Shaping a nanobody against an SMI1/KNR4 family protein

The target was a bacterial SMI1/KNR4 family protein: MDILTRYLEAYESVIRGPVDAEVADAILTRHGVSNGSYRSWLLASGGGPIGPDWYDGVEELQQSQEKFKEEKWNVAGFVIGWDGAGNPIVLSNGGKILIEDHNFGGIHELAESFDELLAANIR

The starting binder was a 124-residue nanobody: QVQLVESGGGLVQAGGSLKVSCAASGRTSSIFIMAWFRQAPGKEREFVSGITKYGSTNYADSVKGRFTISRDNTKNTVSLQMDSLKPEDTAVYYCAAEVRERPDGGRGYNTIYWGQGTQVTVSS

Predicted starting complex, target first:
Amino acid sequence: MDILTRYLEAYESVIRGPVDAEVADAILTRHGVSNGSYRSWLLASGGGPIGPDWYDGVEELQQSQEKFKEEKWNVAGFVIGWDGAGNPIVLSNGGKILIEDHNFGGIHELAESFDELLAANIR
Amino acid sequence: QVQLVESGGGLVQAGGSLKVSCAASGRTSSIFIMAWFRQAPGKEREFVSGITKYGSTNYADSVKGRFTISRDNTKNTVSLQMDSLKPEDTAVYYCAAEVRERPDGGRGYNTIYWGQGTQVTVSS
């Protein structure tokens, strides 16, 4: 059973549910996002938690990019979510999942890929 | 809910090495980042190095190549191996842990816990 299916089974009660590809792709294309694993998760889940953190659905993604830019974070990439302290979680061009922590400072890797992020949070 | 206890500080000659350790107890499964900060007399506390529960590391520029952070998940211990020590590294070294939780299906929260600190003194 693939990692996305396992995630969906584990998080069924807390995710928003599937969204239309046209809606998701309009936002992803606008921001130059071509990551297949992340796209598959967004379409199937519609947004929700992965572990302790919140990950945006299509209704939040554009506003999150604007907030991320306004707050002038050092990390580069596409914001996919936020932790409980308002730290941005970012999908980088190389596919790594990064977080910039304003409390400790610095940019830290949450996962080497989006699939790894899912896998680490369903055990 | 998380307790952090540092050990291993002391006096060392410039150019020497020292290892400081931090043991975490309590609800350690929720710890995302364990990190070392330091504070020299008259200066602000500054980030030294951090390591996530996934093994990703980060270092302040002033210590890159000289300091190595490591984590033993079995013992819930983080260590900082400090090589090529300089008098400028003299400080109280603090262990810190960021706990990330989503209790009761509610909103996520981050909490920062600090240890008491351990003195590192590098003599010329």
């Amino acid at each position: 059973m693939d990692i996305l299916t396992r995630y969906l089974e584990a998080y069924e009660s807390v995710i928003r549910g599937p969204v239309d590809a046209e809606v998701a792709d309009a936002i992803l294309t606008r921001h130059g996002v071509s990551n297949g694993s992340y796209r598959s998760w967004l379409l199937a889940s519609g947004g929700g938690p992965i572990g302790p953190d919140w990950y945006d659905g299509v209704e939040e993604l554009q506003q999150s990019q604007e907030k991320f830019k306004e707050e002038k974070w050092n990390v580069a990439g596409f914001v996919i979510g936020w932790d409980g302290a308002g730290n941005p979680i970012v999908l980088s061009n190389g596919g790594k999942i990064l977080i910039e922590d304003h409390n400790f400072g610095g940019i830290h890797e949450l996962a080497e890929s989006f699939d790894e992020l899912l896998a680490a949070n369903i055990r | 809910q998380v307790q952090l206890v540092e050990s291993g500080g002391g006096l060392v000659q410039a150019g020497g090495s020292l290892k400081v350790s931090c043991a975490a107890s309590g609800r350690t499964s929720s710890i995302f980042i364990m990190a070392w900060f330091r504070q020299a007399p008259g200066k602000e506390r500054e980030f030294v190095s951090g390591i996530t529960k996934y093994g990703s590391t980060n270092y302040a520029d002033s210590v890159k190549g000289r300091f190595t952070i490591s984590r033993d998940n079995t013992k819930n211990t983080v260590s900082l191996q400090m090589d090529s020590l300089k008098p400028e590294d003299t400080a109280v070294y603090y262990c810190a842990a960021e706990v990330r939780e989503r209790p009761d299906g509610g909103r996520g929260y981050n909490t920062i816990y600090w240890g008491q600190g351990t003195q590192v003194t590098v003599s010329s």

The site included the target's Phe104 loop, a strand carrying His108, Glu109 and Leu110, and an acidic patch formed by Asp53 and Asp83. Numbering runs sequentially along each chain and follows no antibody scheme. All structures were computed, and effects on binding were predicted from them rather than measured. Each variant was built on the running best, initially the starting binder.

The model suggested that p.Ser56Tyr with p.Arg100Leu lowered affinity. The binder's Ser56 had rested against target Glu109, while its Arg100 touched target Pro52 and formed salt bridges with Asp53 and Asp83. Leucine cannot pair with those acids, a plausible cost, although the variant had no reliable pose to inspect.

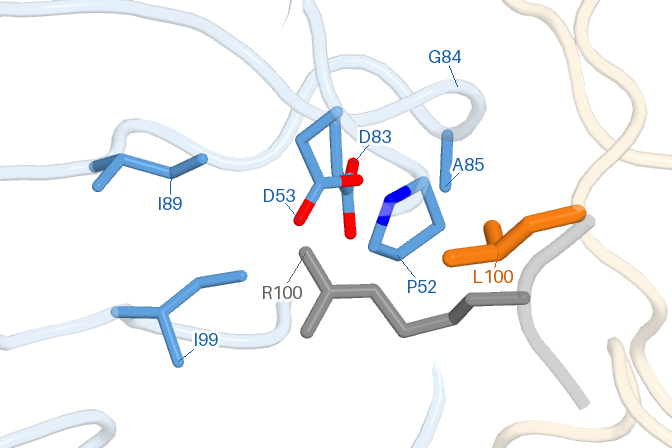
The p.Arg100Leu change near target Pro52, Asp53 and Asp83, with the old side chain gray, the new one orange and target residues blue. Dashes in these pictures mark polar contacts in a single prediction; the text counts only contacts that most of the models share.

With p.Tyr54Glu and p.Asn110Ser included, the binder was predicted to underperform the running best. Its Tyr54 had contacted target Leu110 and Ala120, and its Asn110 had hydrogen-bonded to target Asp83. The new geometry was uncertain, but glutamate may have been repelled by nearby acids, and serine may have been too short for the bond.

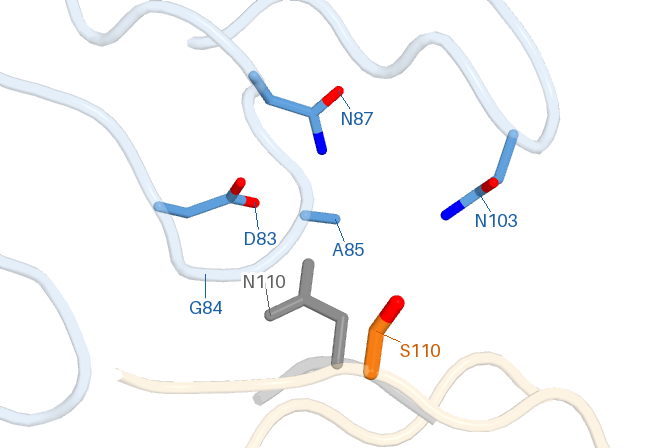
The p.Asn110Ser change beside target Asp83 and Ala85.

For p.Thr52Lys with p.Asn58Met, the computed result was a loss of binding strength. Binder Thr52 had only grazed target His108 and Glu109, whereas binder Asn58 had hydrogen-bonded to the backbone of target Ile107. Methionine lacks that polar amide, though without a dependable pose neither change could be singled out.

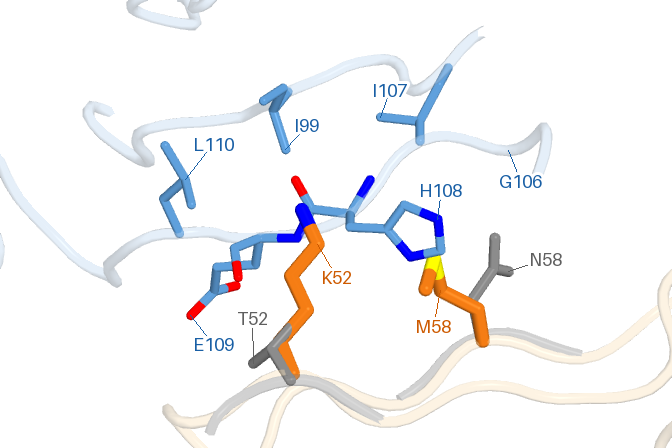
The p.Asn58Met and p.Thr52Lys changes, overlaid on the earlier pose near target Ile107, His108 and Glu109.

Modelling suggested that p.Arg100Met with p.Tyr109Phe left affinity lower than before. Binder Tyr109 had scarcely reached target Gly84, so removing the charge that paired with target Asp53 and Asp83 seemed the likelier cause. The variant could not be placed with confidence.

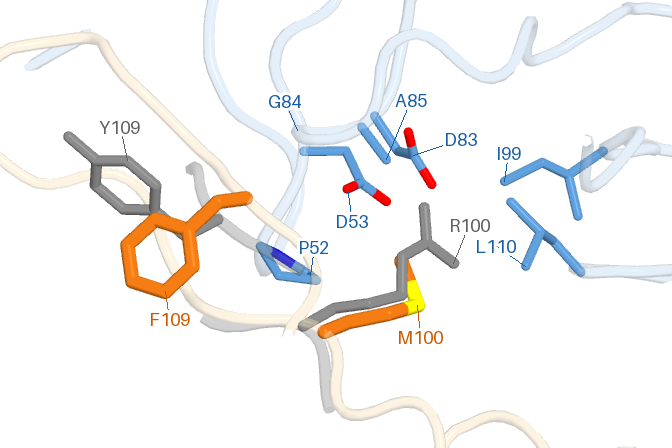
The p.Arg100Met and p.Tyr109Phe changes near target Asp53, Asp83 and Gly84.

A binder carrying p.Glu98Leu and p.Arg102Asn was expected to trail the running best. Its Glu98 had sat near the like charges of target Asp83 and Asp101 but also contacted Phe104, while its Arg102 had lain against target Pro49 and Pro52. No clear pose emerged, and lost packing may have outweighed any relief from repulsion.

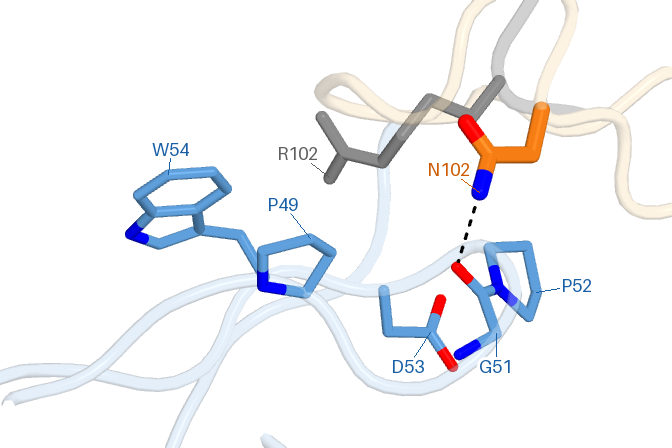
The p.Arg102Asn change near target Pro49, Gly51 and Pro52.

When p.Asn110Arg was examined alone, predicted binding fell. Binder Asn110 had hydrogen-bonded to target Asp83 and nestled against Ala85. Arginine might seem a natural partner for an acid, yet it yielded no trustworthy pose, suggesting that fit mattered more here than opposite charge.

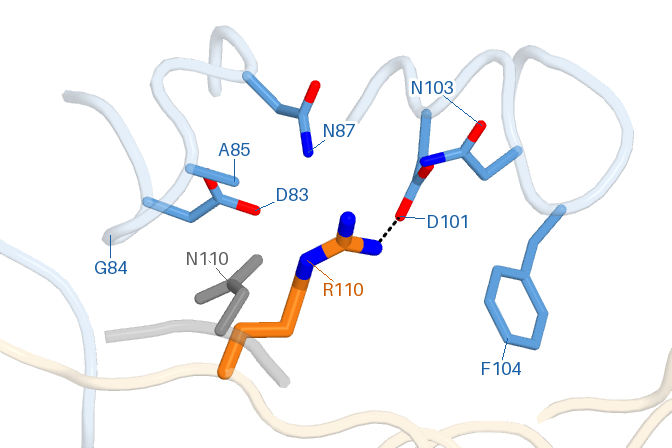
The p.Asn110Arg change near target Asp83, Ala85 and Asn87.

The model suggested that p.Tyr54Arg with p.Asn58Ser left affinity about where it was. Binder Arg54 traded tyrosine's packing for salt bridges with target Glu109 and Glu116, while binder Ser58 lost asparagine's contacts with target Ile107 and His108. Elsewhere, binder Phe32 reached target His108 and binder Glu98 reached target Asn103. Gains and losses may have cancelled, and the starting design remained the running best.

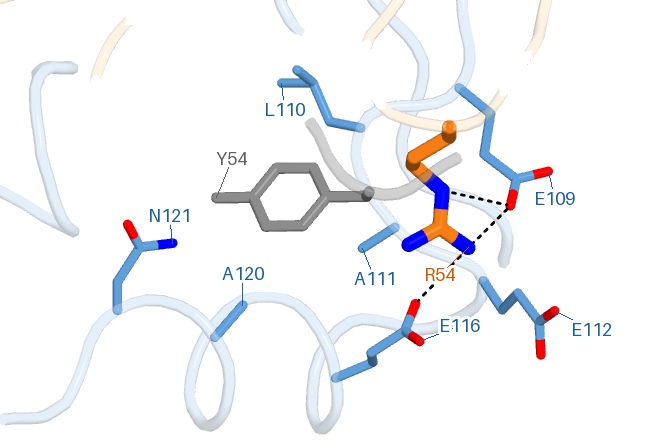
The p.Tyr54Arg change near target Glu109, Leu110 and Glu116.

With p.Ala35Ile and p.Asn58His in place, the binder was predicted to bind less well. Its Ala35 had touched target Phe104, where a branched isoleucine might cause crowding, and histidine might not reproduce asparagine's bond to the backbone of target Ile107. The pose was too uncertain to check either idea.

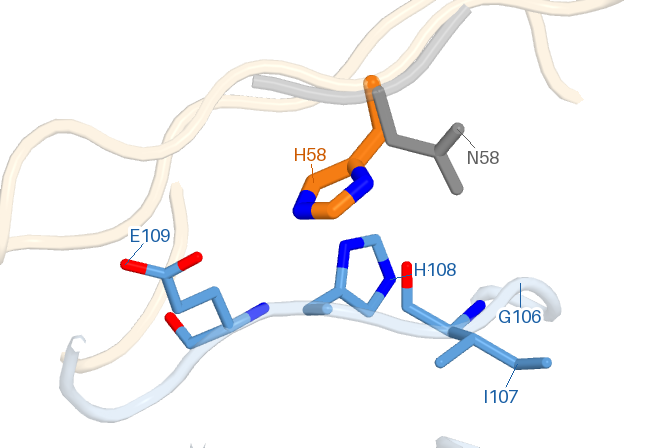
The p.Asn58His change, overlaid on the earlier pose near target Ile107 and His108.

For p.Ser29Phe with p.Tyr54Arg, the computed result was a gain over the running best. Binder Arg54 formed salt bridges with target Glu109 and Glu116 while keeping tyrosine's contact with Leu110, and binder Ser56 gained packing against target His108. Binder position 29 made no lasting contact before or after, so the contacts pointed toward arginine without isolating its effect. Both changes were carried forward.

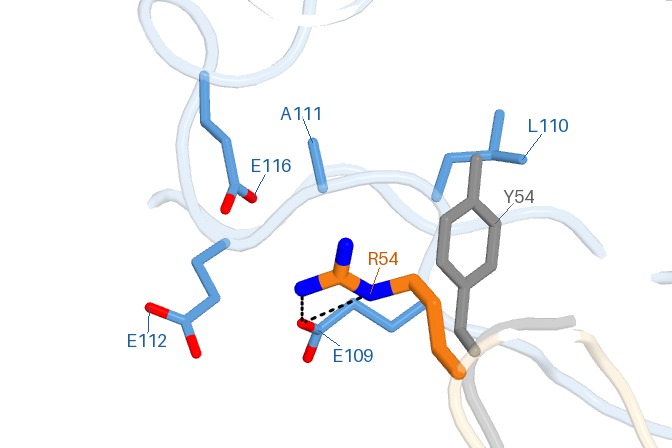
The p.Tyr54Arg change near target Glu109, Leu110 and Glu116, with the old binder overlaid on the new pose.

Modelling indicated that p.Ala96Phe left affinity far lower. The methyl group of binder Ala96 had sat against target Phe104, and the variant found no convincing pose. A second ring probably occupied the space that the target's ring needed.

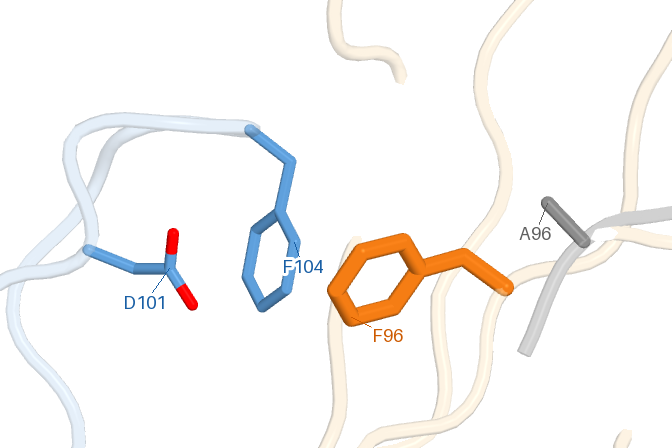
The p.Ala96Phe change beside target Asp101 and Phe104.

With p.Ser56Gly included, the binder was predicted to outbind the running best. Its Ser56 had touched and hydrogen-bonded to target His108, whereas glycine made no steady contact. The contacts did not explain the gain, though glycine's backbone freedom may have eased the CDR2 loop. The change was kept.

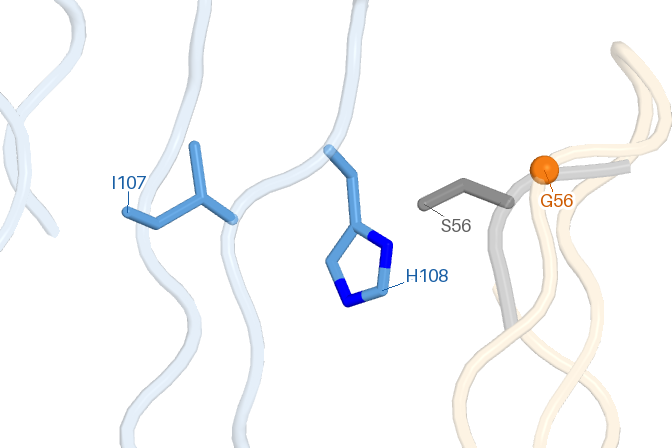
The p.Ser56Gly change beside target Ile107 and His108.

Binding was then computed for p.Arg54Leu with p.Asn58Tyr, and the result was a gain. Binder Leu54 gave up the salt bridges but still lay against target Glu109 and Leu110. Binder Asn58 had by now been bonding to the backbone of target Gly105; tyrosine hydrogen-bonded to the backbones of target Phe104 and Gly105 and leaned on Gly105 and His108. A ring with a polar tip plausibly suited that loop, although the changes were not separated. Both entered the running best.

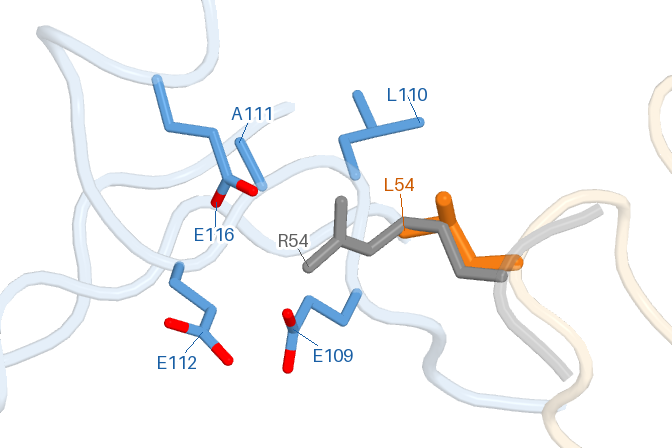
The p.Arg54Leu change near target Glu109, Leu110 and Glu116.

The model suggested that p.Tyr58Glu with p.Tyr109Phe reduced affinity sharply. Binder Glu58 touched only target Gly106, and losing tyrosine's backbone bonds and ring packing was the likely cost, since binder position 109 merely brushed target Gly84 either way. Binder Phe47 gained contact with target Phe104, while binder Glu98 lost its packing against target Asn103.

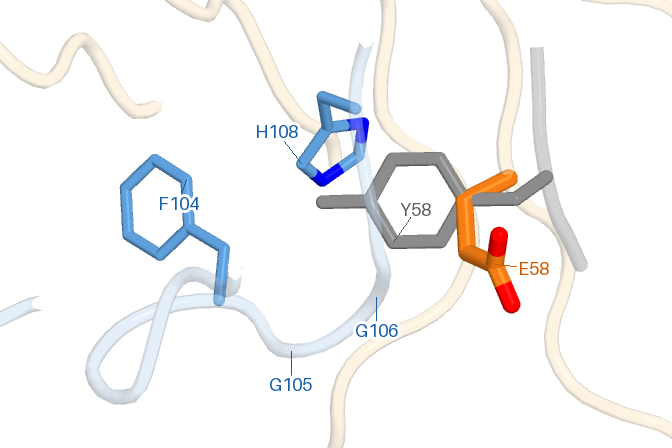
The p.Tyr58Glu change near target Phe104, Gly105, Gly106 and His108.

Carrying p.Tyr58Thr and p.Asn110Val, the binder was expected to fall far behind the running best. Its short Thr58 hardly reached target His108 and made none of tyrosine's backbone bonds. Its Val110 sat against target Asp83, Gly84 and Ala85 without asparagine's hydrogen bond, and its Glu98 stopped packing against target Asn103. Lost hydrogen bonds at both changed positions may have contributed.

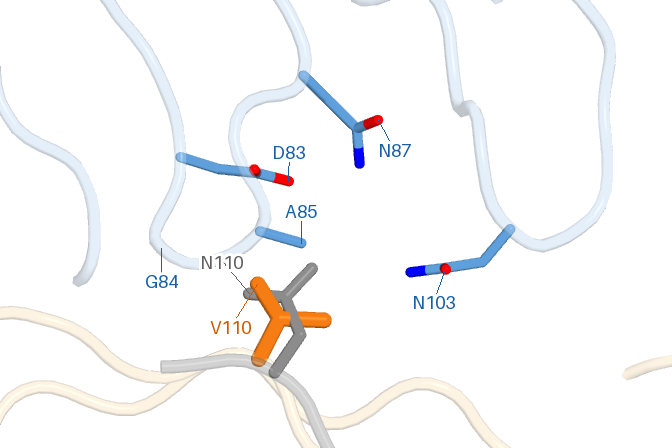
The p.Asn110Val change beside target Asp83, Gly84 and Ala85.

For p.Leu54Tyr with p.Gly108Asp, the predicted result was a large loss. Binder Leu54 had contacted target Glu109 and Leu110, and binder Gly108 had skimmed target Pro52 and Gly84. No reliable pose emerged. Tyrosine had been accommodated in the starting design, so suspicion fell more on replacing a flexible glycine with an acid near the acidic patch.

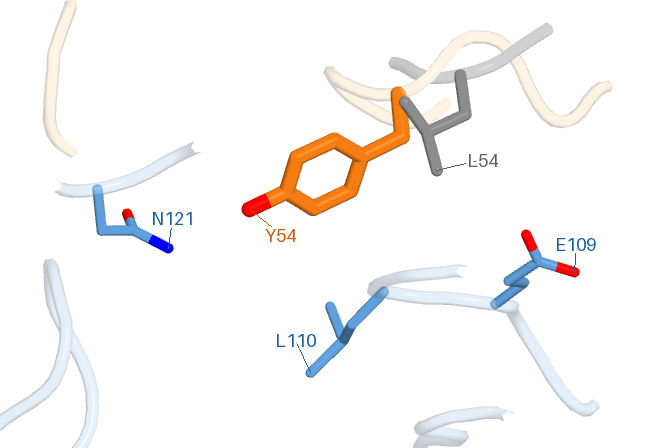
The p.Leu54Tyr change near target Glu109, Leu110 and Asn121.

Modelling suggested that p.Arg102Lys with p.Asn110Leu weakened binding. Binder Lys102 hydrogen-bonded to target Tyr11 and touched Gly51 and Pro52, but lost arginine's contact with target Pro49 and bond to the Gly51 backbone. Binder Leu110 met target Asp83 without a hydrogen bond. Binder Glu98 and Arg100 also lost some packing, so several small losses may have added up, even as Glu98 moved away from target Asp83.

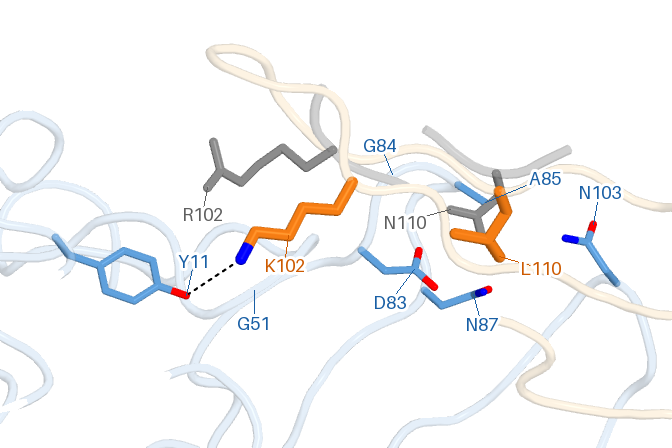
The p.Asn110Leu and p.Arg102Lys changes near target Tyr11, Gly51 and Asp83.

With p.Leu54Val and p.Arg107Tyr included, the binder was predicted to underperform by a wide margin. Its Val54 only grazed target Glu109 and lost leucine's contact with Leu110, perhaps for lack of reach. Its Tyr107 lost arginine's faint touch on target Gly84. The pose also shifted, making the cause harder to assign.

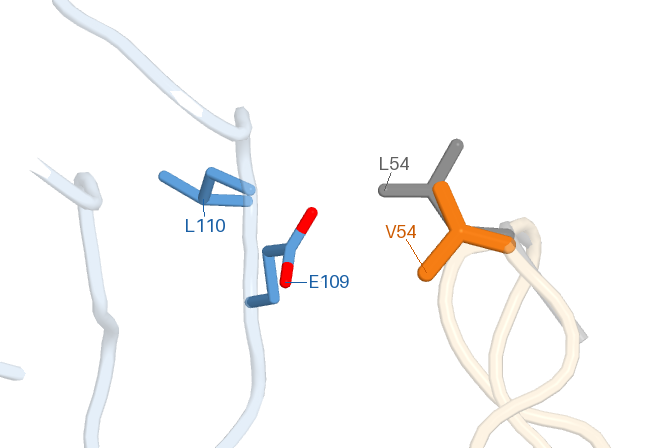
The p.Leu54Val change beside target Glu109 and Leu110.

For p.Phe32Arg with p.Ala97Tyr, computed binding was far weaker than for the running best. Binder Phe32 had rested on target Ile99, His108 and Leu110, while binder Ala97 lay at the edge of target Phe104. A charge on a largely hydrophobic patch and extra bulk near that ring could each have hurt, but the pose was unresolved.

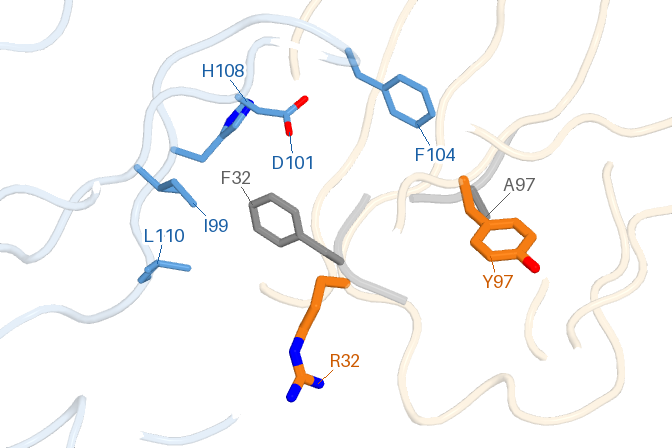
The p.Phe32Arg and p.Ala97Tyr changes, overlaid on the earlier pose near target Ile99, Phe104, His108 and Leu110.

The overall best design differed from the start by p.Ser29Phe, p.Tyr54Leu, p.Ser56Gly and p.Asn58Tyr. Its interface was modelled with confidence, and it was predicted to bind far better than the starting nanobody.

Its sequence was: QVQLVESGGGLVQAGGSLKVSCAASGRTFSIFIMAWFRQAPGKEREFVSGITKLGGTYYADSVKGRFTISRDNTKNTVSLQMDSLKPEDTAVYYCAAEVRERPDGGRGYNTIYWGQGTQVTVSS

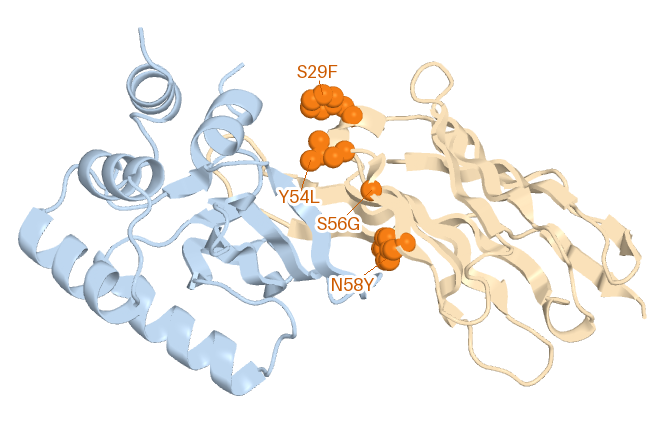
The final complex, with the target pale blue, the binder pale orange and side chains differing from the start shown as orange spheres.

The predictions favored a binder that cradled target Phe104 with Ile33, Ala35, Phe37, Ala96 and Ile112, staying small at position 96 and probably at 35. Along the target's His108 to Leu110 strand, they favored hydrophobic packing from binder Phe32 and Leu54, with arginine also workable at 54, and glycine nearby at 56. At binder position 58, they favored tyrosine, which offered both ring packing and hydrogen bonds to the target backbone.

Around the acidic patch, the predictions favored keeping binder Arg100 for its salt bridges, Arg102 for its packing and backbone bond, and Asn110 as a compact hydrogen-bond donor. They argued against crowding target Phe104, adding acids to the binding face, putting a charge at binder position 32, or trading the polar contacts at 100 and 110 for hydrophobic ones. Only the preferences at binder positions 56, 96 and 110 had support from single changes; the rest were inferred from paired changes and modelled contacts.